# Side-chain replacements in a nanobody against a CENP-V/GFA domain

A surface that mixes exposed hydrophobic side chains with polar groups and open backbone poses a double problem: a binder must cover the former without leaving the latter short of hydrogen bonds. The site studied here, built mainly from strands and loops, belonged to a CENP-V/GFA domain-containing protein from Burkholderiaceae. All structures and binding effects below were computed, not measured.

Target sequence, possibly one domain of the protein: MSEIQGGCLCGAVRYESADTAITSVVCHCSQCQKQSGSAFSINLVVPAAGFRVIASALATYHDVGDSGLAVLRHFCTRCGSPVYSELDANPGVVAVKAGTLDDPSRVHPQLHMWRDSAQPWVEIADDAVCFPRNAVA

Starting nanobody: EVQLVESGGGLVQAGGSLRLSCAASGSVSNIYMTGWYRQAPGKQRVVVASITGGGSIYYSNSVKGRFTISRDNAKNTVYLQMNSLKPEDTAVYYCWLNRIGDPLYWGQGTQVTVSS

Predicted structure:
Amino acid sequence: MSEIQGGCLCGAVRYESADTAITSVVCHCSQCQKQSGSAFSINLVVPAAGFRVIASALATYHDVGDSGLAVLRHFCTRCGSPVYSELDANPGVVAVKAGTLDDPSRVHPQLHMWRDSAQPWVEIADDAVCFPRNAVA
Amino acid sequence: EVQLVESGGGLVQAGGSLRLSCAASGSVSNIYMTGWYRQAPGKQRVVVASITGGGSIYYSNSVKGRFTISRDNAKNTVYLQMNSLKPEDTAVYYCWLNRIGDPLYWGQGTQVTVSS
């Protein structure tokens, strides 16, 4: 993708980037399940330096990942949409929630994290590359 | 387009060692991540080890301390040194490569069989 645009359900949070997305990832961890209200989150990994946010109703939940480092989960305070996350373990990127993209149909995630936490009723494609937990050492 | 060719598999006794190689050809610049996964009969594929373009390394808990991933950028080759092999390491081993912004590329696989 050469252009990234999106926002929350109500429009109070918008973002954009001219950068190419690095990759897309499905995360099955329990924190992503709770934050998304779904079986998993789908994340588009985008360089942080070119990522711009214009928001009138953005708040941050300060979480901690398995590494012990901060995970900052940004969401809209008006509509509740989770929009993107920042990880102190990887400060050069942001993880955009793919469902908030203006055109989410262009996302084709093949990487899966936390396969060990995946719900048993979720089917994972045969061509997926699955990590039991995170890919980070 | 990237082509991946694995080599180095075979039959080995438990406690033995093997070294797998994955040679990449074609447009191999801008690598986000590359590595090895394995699939045993009747099991799902699982990542064994990976290395990012910046050099960060991951190992699954089942191989940590026994397997070593490395990369030779001059040869566009990624290696998996497998020591202290166990029968549960028996699987087809595939290399894979993910370029920034591109879909994943897969090798055809190499069989590793560890006899007790």

Residues were numbered sequentially along each chain, not by an antibody scheme. In the starting model, the binder's CDR1 and CDR3 loops met target Ile22 and Thr23, while framework and loop residues covered target Val129 to Phe131. Each trial modified the incumbent, the best design up to that point.

## 1. p.Ile57Leu/p.Trp96Tyr

Binder Ile57 in CDR2 grazed target Ala137, and Trp96 in CDR3 lay against target Leu111, Val129 and Phe131. The variant underperformed in silico, so the starting design remained the incumbent. No reliable binding geometry emerged. Tyrosine's hydroxyl may have suited the hydrophobic patch poorly, although the two replacements were not separated.

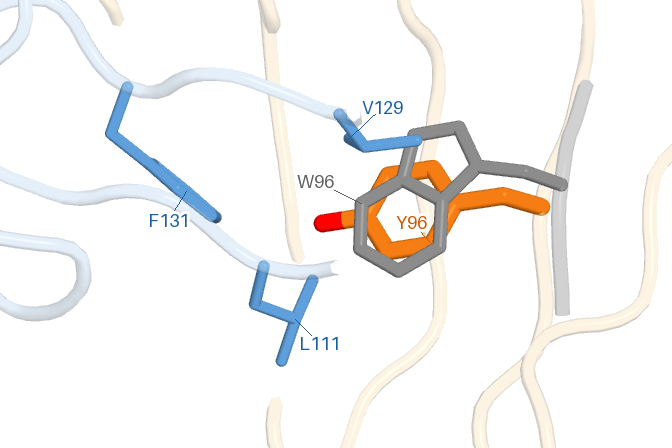
The p.Trp96Tyr replacement, old side chain gray and new orange, with target Leu111, Val129 and Phe131 in blue. Throughout, dashed lines are the polar contacts of just the one model drawn; the text follows the consensus of the predictions, so the two can differ.

## 2. p.Trp96Ile/p.Gly101Ser

In the binder's CDR3, Trp96 covered the same patch and Gly101 formed a backbone-to-backbone hydrogen bond with target Ile22. The result was a large predicted loss. The complex could not be modelled with confidence. Isoleucine's branching near the backbone may have fitted badly, or serine may have restricted a turn that relied on glycine.

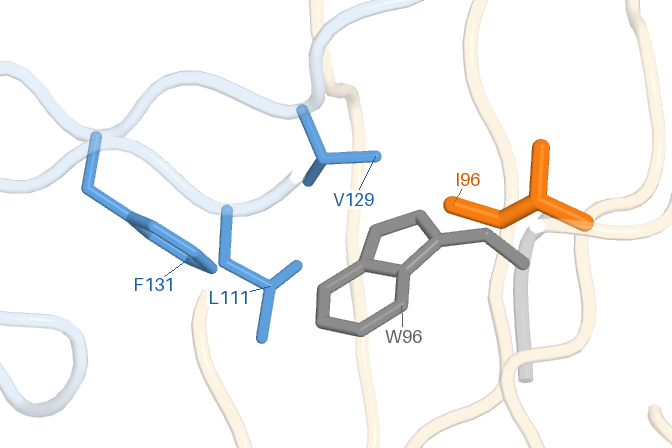
The p.Trp96Ile replacement beside target Leu111, Val129 and Phe131.

## 3. p.Tyr58Arg/p.Leu104Phe

Binder Tyr58 in CDR2 rested on target Phe131 and Ala135. Leu104 in CDR3 touched target Gln110, Leu111 and Val129, its backbone hydrogen-bonding to Gln110. The pair was expected to reduce affinity sharply. No dependable pose was found; a charge beside target Phe131 and crowding by the new phenylalanine were both plausible causes.

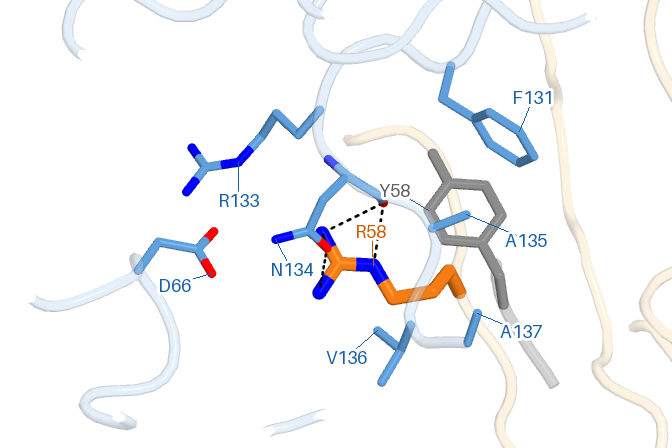
The p.Tyr58Arg replacement with nearby target residues, including Phe131 and Ala135.

## 4. p.Arg99Leu/p.Pro103Lys

Both CDR3 residues were peripheral: Arg99 brushed target Ile22, and Pro103 brushed target Gln110. The variant outperformed the starting design in silico and became the incumbent.

Leu99 remained marginal and Lys103 had no consistent partner. However, binder Gly101 and Asp102 gained backbone-to-backbone bonds with target Ala21 and Ile22, respectively, and Asp102 settled against target Thr23. Binder Leu104 lost its bond to target Gln110 and contact with Leu111, while binder Trp106 left target Val129. The benefit was probably indirect, perhaps because removing proline let the loop rearrange.

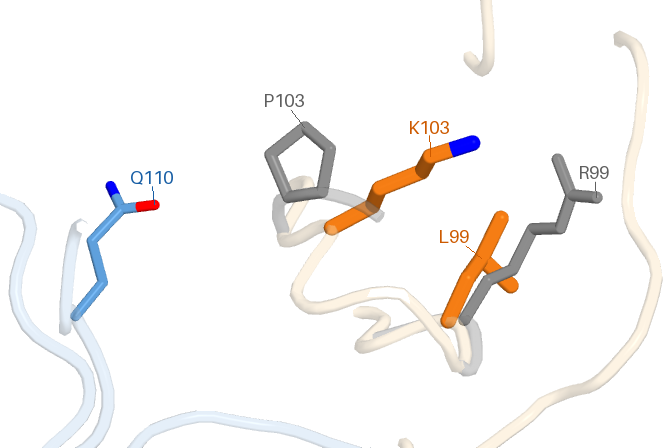
The p.Arg99Leu/p.Pro103Lys replacements with target Gln110.

## 5. p.Tyr32His/p.Gly101Leu

Binder Tyr32 in CDR1 covered target Ile22 and Thr23, while Gly101 bonded to the backbone of target Ala21 and Ile22. A large predicted loss followed.

His32 kept the packing and added a hydrogen bond to target Thr23. Leu101 touched target Ala21, but the backbone pairing of binder positions 101 and 102 disappeared. New bonds from framework Tyr37 and Trp106 to the target backbone apparently did not compensate, suggesting that glycine supported a useful loop conformation.

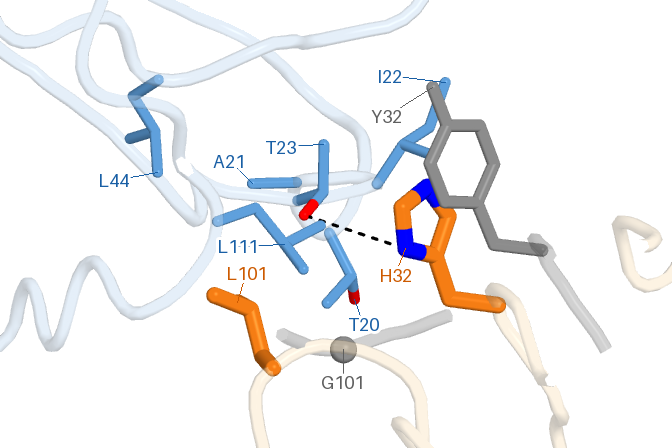
The p.Tyr32His/p.Gly101Leu replacements with target residues including Ala21, Ile22 and Thr23.

## 6. p.Leu99Glu/p.Lys103Arg

Binder Leu99 scarcely reached target Ile22, and binder Lys103 made no lasting contact. Predicted affinity was essentially unchanged, and the incumbent was kept. Glu99 and Arg103 were equally detached, which probably explained why even a new negative charge was tolerated.

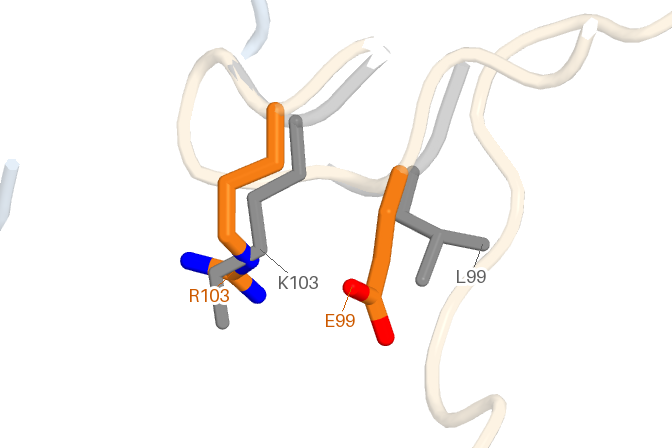
The p.Leu99Glu/p.Lys103Arg replacements, with no target residue near enough to draw.

## 7. p.Tyr32Glu/p.Ile100Leu

Binder Tyr32 and Ile100 in CDR3 both lay against target Ile22, with the tyrosine also covering target Thr23. This variant underperformed severely in silico. Its placement was uncertain, but glutamate would have put a charge beside a hydrophobic side chain, and leucine may also have altered the fit.

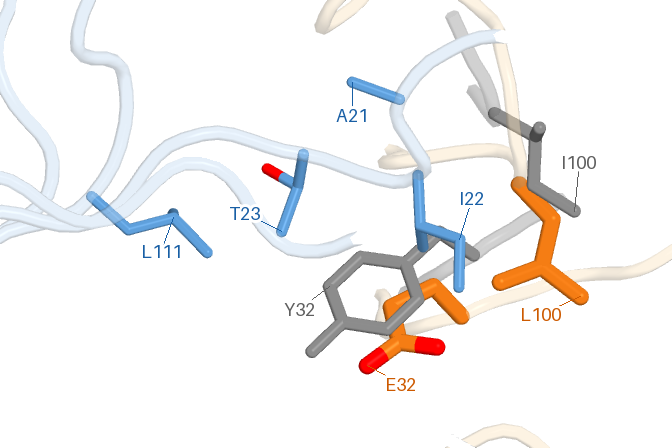
The p.Tyr32Glu/p.Ile100Leu replacements with target Ala21, Ile22, Thr23 and Leu111.

## 8. p.Tyr58Arg/p.Leu99Phe

Binder Tyr58 contacted target Phe131 and Ala135, whereas Leu99 only skimmed target Ile22. The replacements were expected to reduce affinity greatly, and no credible complex emerged. Since position 99 had accommodated very different residues, exchanging Tyr58's ring for a flexible cation was the likelier cause.

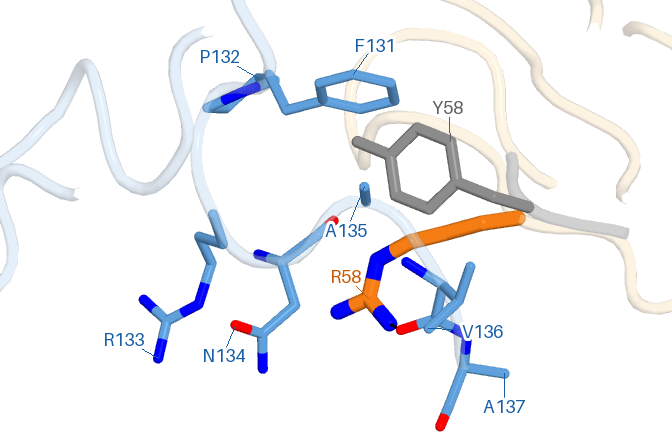
The p.Tyr58Arg replacement beside target Phe131 through Ala137.

## 9. p.Asn98Gln/p.Ile100Val

In CDR3, Asn98 hydrogen-bonded to target Thr23 and Ile100 leaned on target Ile22. The trial gave a predicted gain, and both replacements were carried forward.

The longer Gln98 and smaller Val100 kept those contacts. Binder Tyr37 and Trp106 gained bonds to the backbone of target Ala128 and Asp127, respectively, and binder Leu104 recovered its bond to target Gln110. The contacts that binder Gly101 and Asp102 had acquired in trial 4 were lost. Changing size while preserving chemistry may have seated the binder better overall.

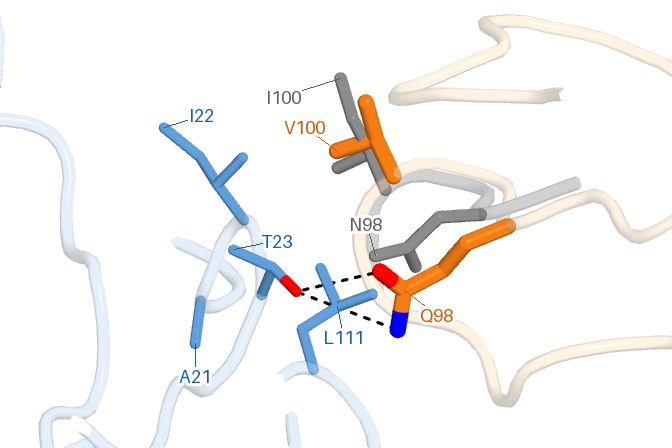
The p.Asn98Gln/p.Ile100Val replacements with target Ala21, Ile22, Thr23 and Leu111.

## 10. p.Ser50Phe/p.Tyr58His

Ser50 and Tyr58 in CDR2 both touched target Phe131, and the tyrosine also reached target Ala135. The variant underperformed the incumbent by a wide margin in silico and could not be placed reliably. Phenylalanine may have overfilled the space occupied by serine, while histidine offered a smaller, more polar ring.

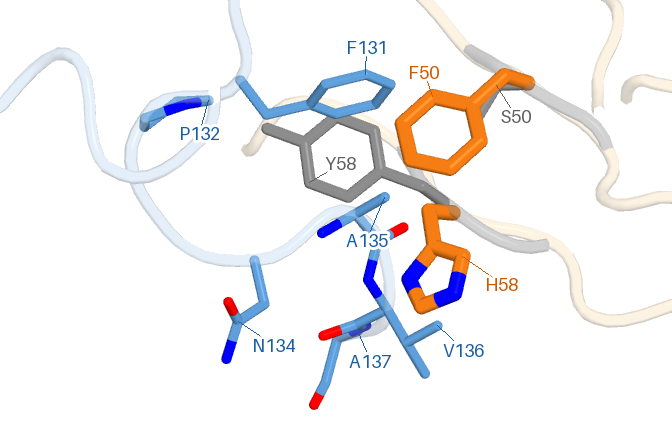
The p.Ser50Phe/p.Tyr58His variant laid onto the earlier design's pose, near target Phe131, Pro132 and Ala135.

## 11. p.Trp96Leu/p.Leu104Ile

Binder Trp96 now covered target Val129 and Phe131. Binder Leu104 touched target Gln110 and Val129, with a backbone bond to the former. The pair was expected to enhance affinity and entered the incumbent.

Leu96 touched only target Val129, and Ile104 kept the packing without the bond. Binder Asp102 gained contact with target Thr23 and hydrogen bonds to Thr23 and the Ser24 backbone. Binder Tyr37 and Arg45 lost bonds to target Ala128 and Asp126, and binder Ser50 loosened from target Phe131. Reshaped packing around Val129 may have let CDR3 engage the target strand more closely, though neither replacement could be credited alone.

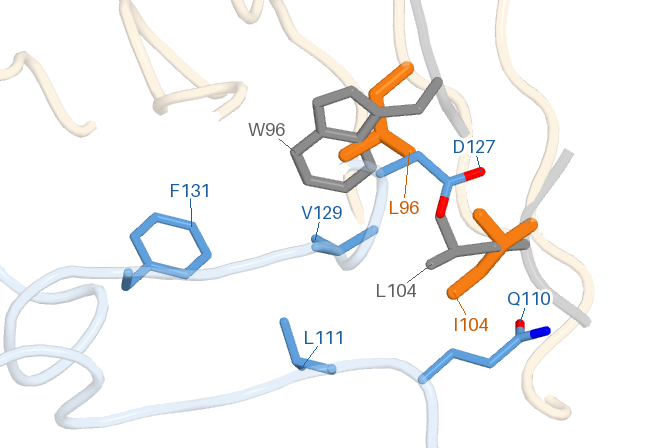
The p.Trp96Leu/p.Leu104Ile replacements with target Gln110, Leu111, Asp127, Val129 and Phe131.

## 12. p.Val100Ile/p.Ile104Leu

Binder Val100 touched target Ile22, and Ile104 touched target Gln110 and Val129. Restoring the starting residues produced a predicted loss. Both retained the same partners, so the contacts did not explain the difference.

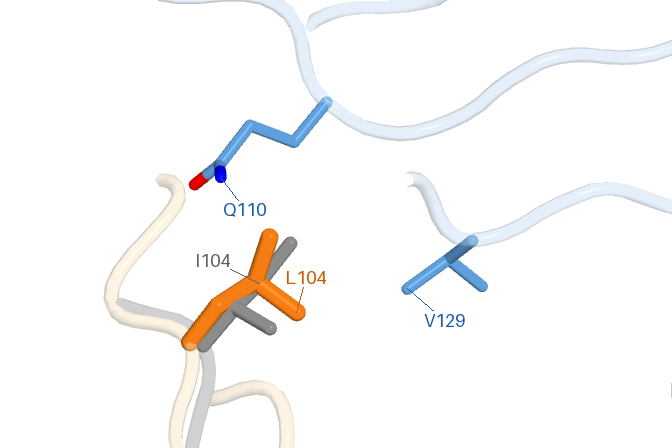
The p.Ile104Leu replacement with target Gln110 and Val129.

## 13. p.Val100Phe/p.Ile104Gln

The same binder residues supplied aliphatic contact, Val100 with target Ile22 and Ile104 with target Gln110 and Val129. Affinity was expected to fall steeply. No trustworthy pose was obtained. Phenylalanine may have been too bulky beside Ile22, or glutamine too polar against Val129.

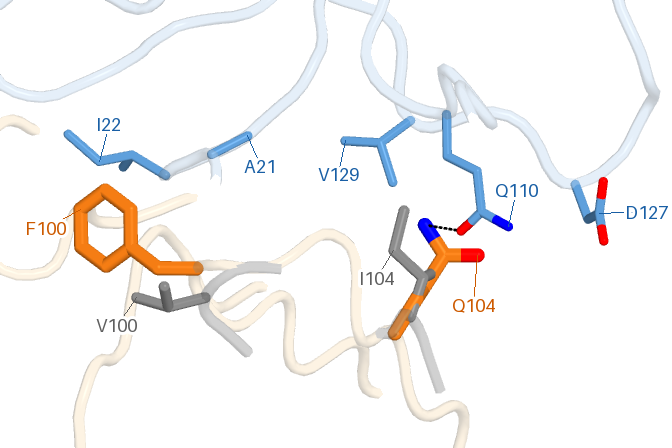
The p.Val100Phe/p.Ile104Gln replacements with target Ala21, Ile22, Gln110, Asp127 and Val129.

## 14. p.Val100His/p.Asp102Asn

Binder Val100 sat against target Ile22, while Asp102 touched and hydrogen-bonded to target Thr23 and Ser24. The predicted loss was large, and the binding geometry was unresolved. Asparagine would have exchanged an acceptor oxygen for a donor and removed the charge, possibly disrupting those bonds. Histidine may also have been a poor partner for Ile22.

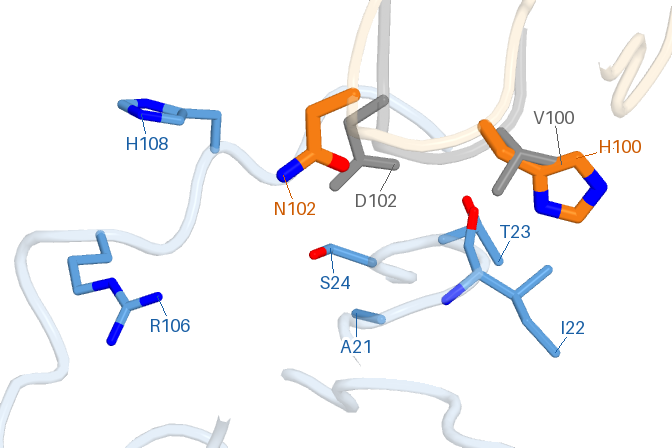
The p.Val100His/p.Asp102Asn variant laid onto the earlier design's pose, near target Ile22, Thr23 and Ser24.

## 15. p.Ser50Gly/p.Tyr58Arg

Binder Ser50 by now only grazed target Phe131, but Tyr58 still rested on target Phe131 and Ala135. The variant underperformed heavily in silico and yielded no convincing complex. The repeated pattern with Arg58 pointed to a need for tyrosine's packing, although arginine was always accompanied by another replacement.

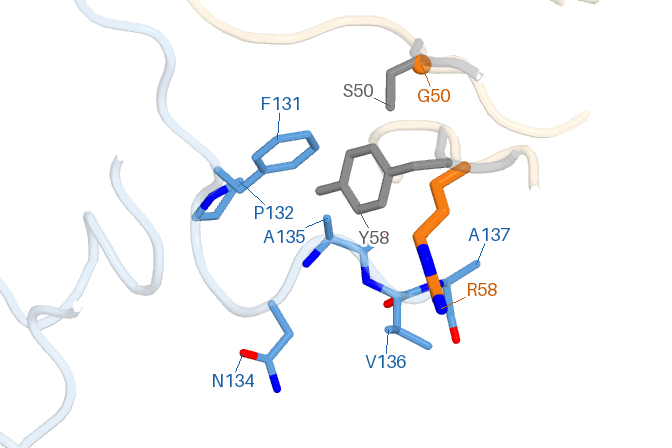
The p.Ser50Gly/p.Tyr58Arg variant laid onto the earlier design's pose, near target Phe131, Pro132 and Ala135.

## 16. p.Ser56Arg/p.Ile104Leu

Ser56 in CDR2 had no persistent target contact, and binder Ile104 adjoined target Gln110 and Val129. Together the replacements caused a large predicted loss. Arg56 found no steady partner and Leu104 kept the same ones, leaving the loss unexplained by contacts. Alongside trial 12, it tentatively suggested a preference for Ile104.

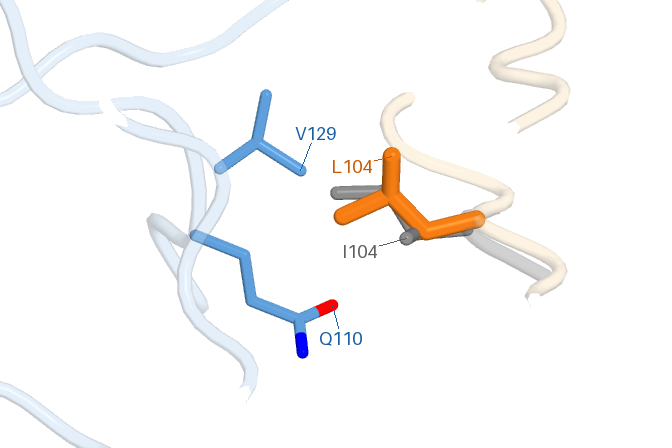
The p.Ile104Leu replacement beside target Gln110 and Val129.

## 17. p.Tyr32Gly/p.Val100Thr

Binder Tyr32 covered target Ile22 and Thr23, with Val100 also meeting that isoleucine. The pair was expected to reduce affinity markedly. No pose could be assigned with confidence. Removing the ring and exchanging a valine methyl for a hydroxyl probably stripped hydrophobic cover from target Ile22.

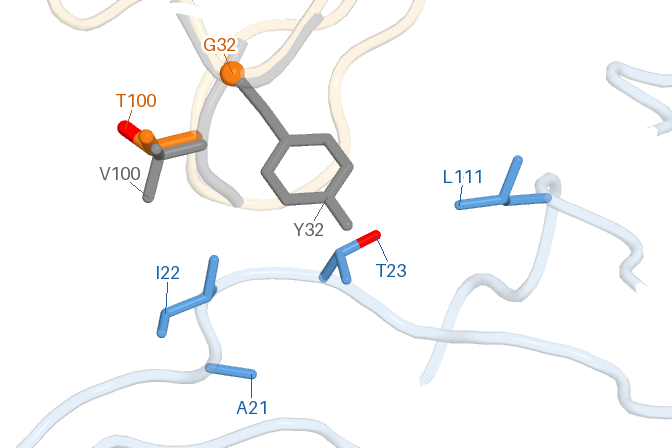
The p.Tyr32Gly/p.Val100Thr variant laid onto the earlier design's pose, with target Ala21, Ile22, Thr23 and Leu111.

## 18. p.Leu96Ile/p.Val100Thr

Binder Leu96 contacted target Val129, and Val100 contacted target Ile22. The variant greatly underperformed the incumbent in silico. Ile96 kept its partner, but Thr100 hardly reached Ile22. Because threonine resembles valine in shape, its polarity was a likely cause, though altered branching at position 96 could have contributed.

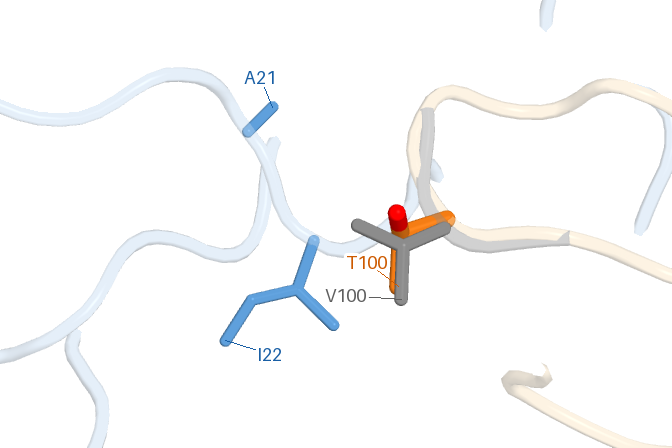
The p.Val100Thr replacement with target Ala21 and Ile22.

## What the target wants from a binder

The best design came from trial 11 and far outperformed the start in silico. It carried p.Trp96Leu/p.Asn98Gln/p.Arg99Leu/p.Ile100Val/p.Pro103Lys/p.Leu104Ile, all in CDR3, and its interface was modelled with confidence.

Final nanobody: EVQLVESGGGLVQAGGSLRLSCAASGSVSNIYMTGWYRQAPGKQRVVVASITGGGSIYYSNSVKGRFTISRDNAKNTVYLQMNSLKPEDTAVYYCLLQLVGDKIYWGQGTQVTVSS

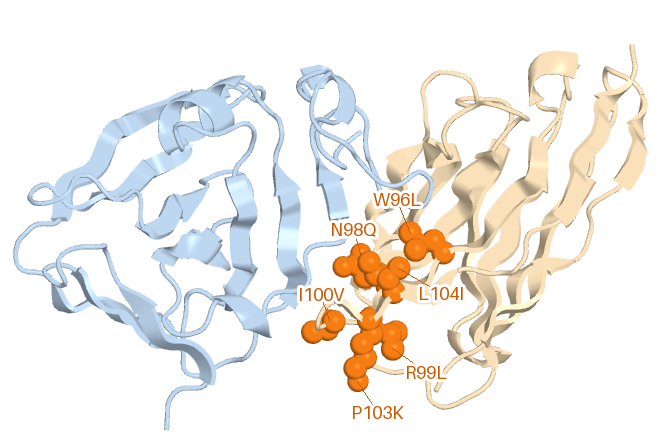
The whole final complex, target pale blue and binder pale orange, with side chains that differ from the start as orange spheres.

Along target Ile22 to Ser24, the predictions favored hydrophobic cover from an aromatic binder Tyr32 and a small aliphatic Val100. Hydrogen bonds came from the binder's Gln98 amide, Gly101 backbone and acidic Asp102.

Around target Val129, they favored aliphatic Leu96 and Ile104 on the binder, supported by framework Tyr37 and Trp106, which also bonded to the backbone of target Cys130 and Asp127. Target Phe131 was covered by binder Met33, Val47 and aromatic Tyr58. Binder positions 99 and 103 made little contact and tolerated charge.

The predictions argued against charge at binder positions 32 and 58, removal of either tyrosine, polar or bulky residues at 100 and 104, bulk at 50, and replacement of Gly101 or Asp102. Because every trial paired two replacements, these single-position preferences remained inferences.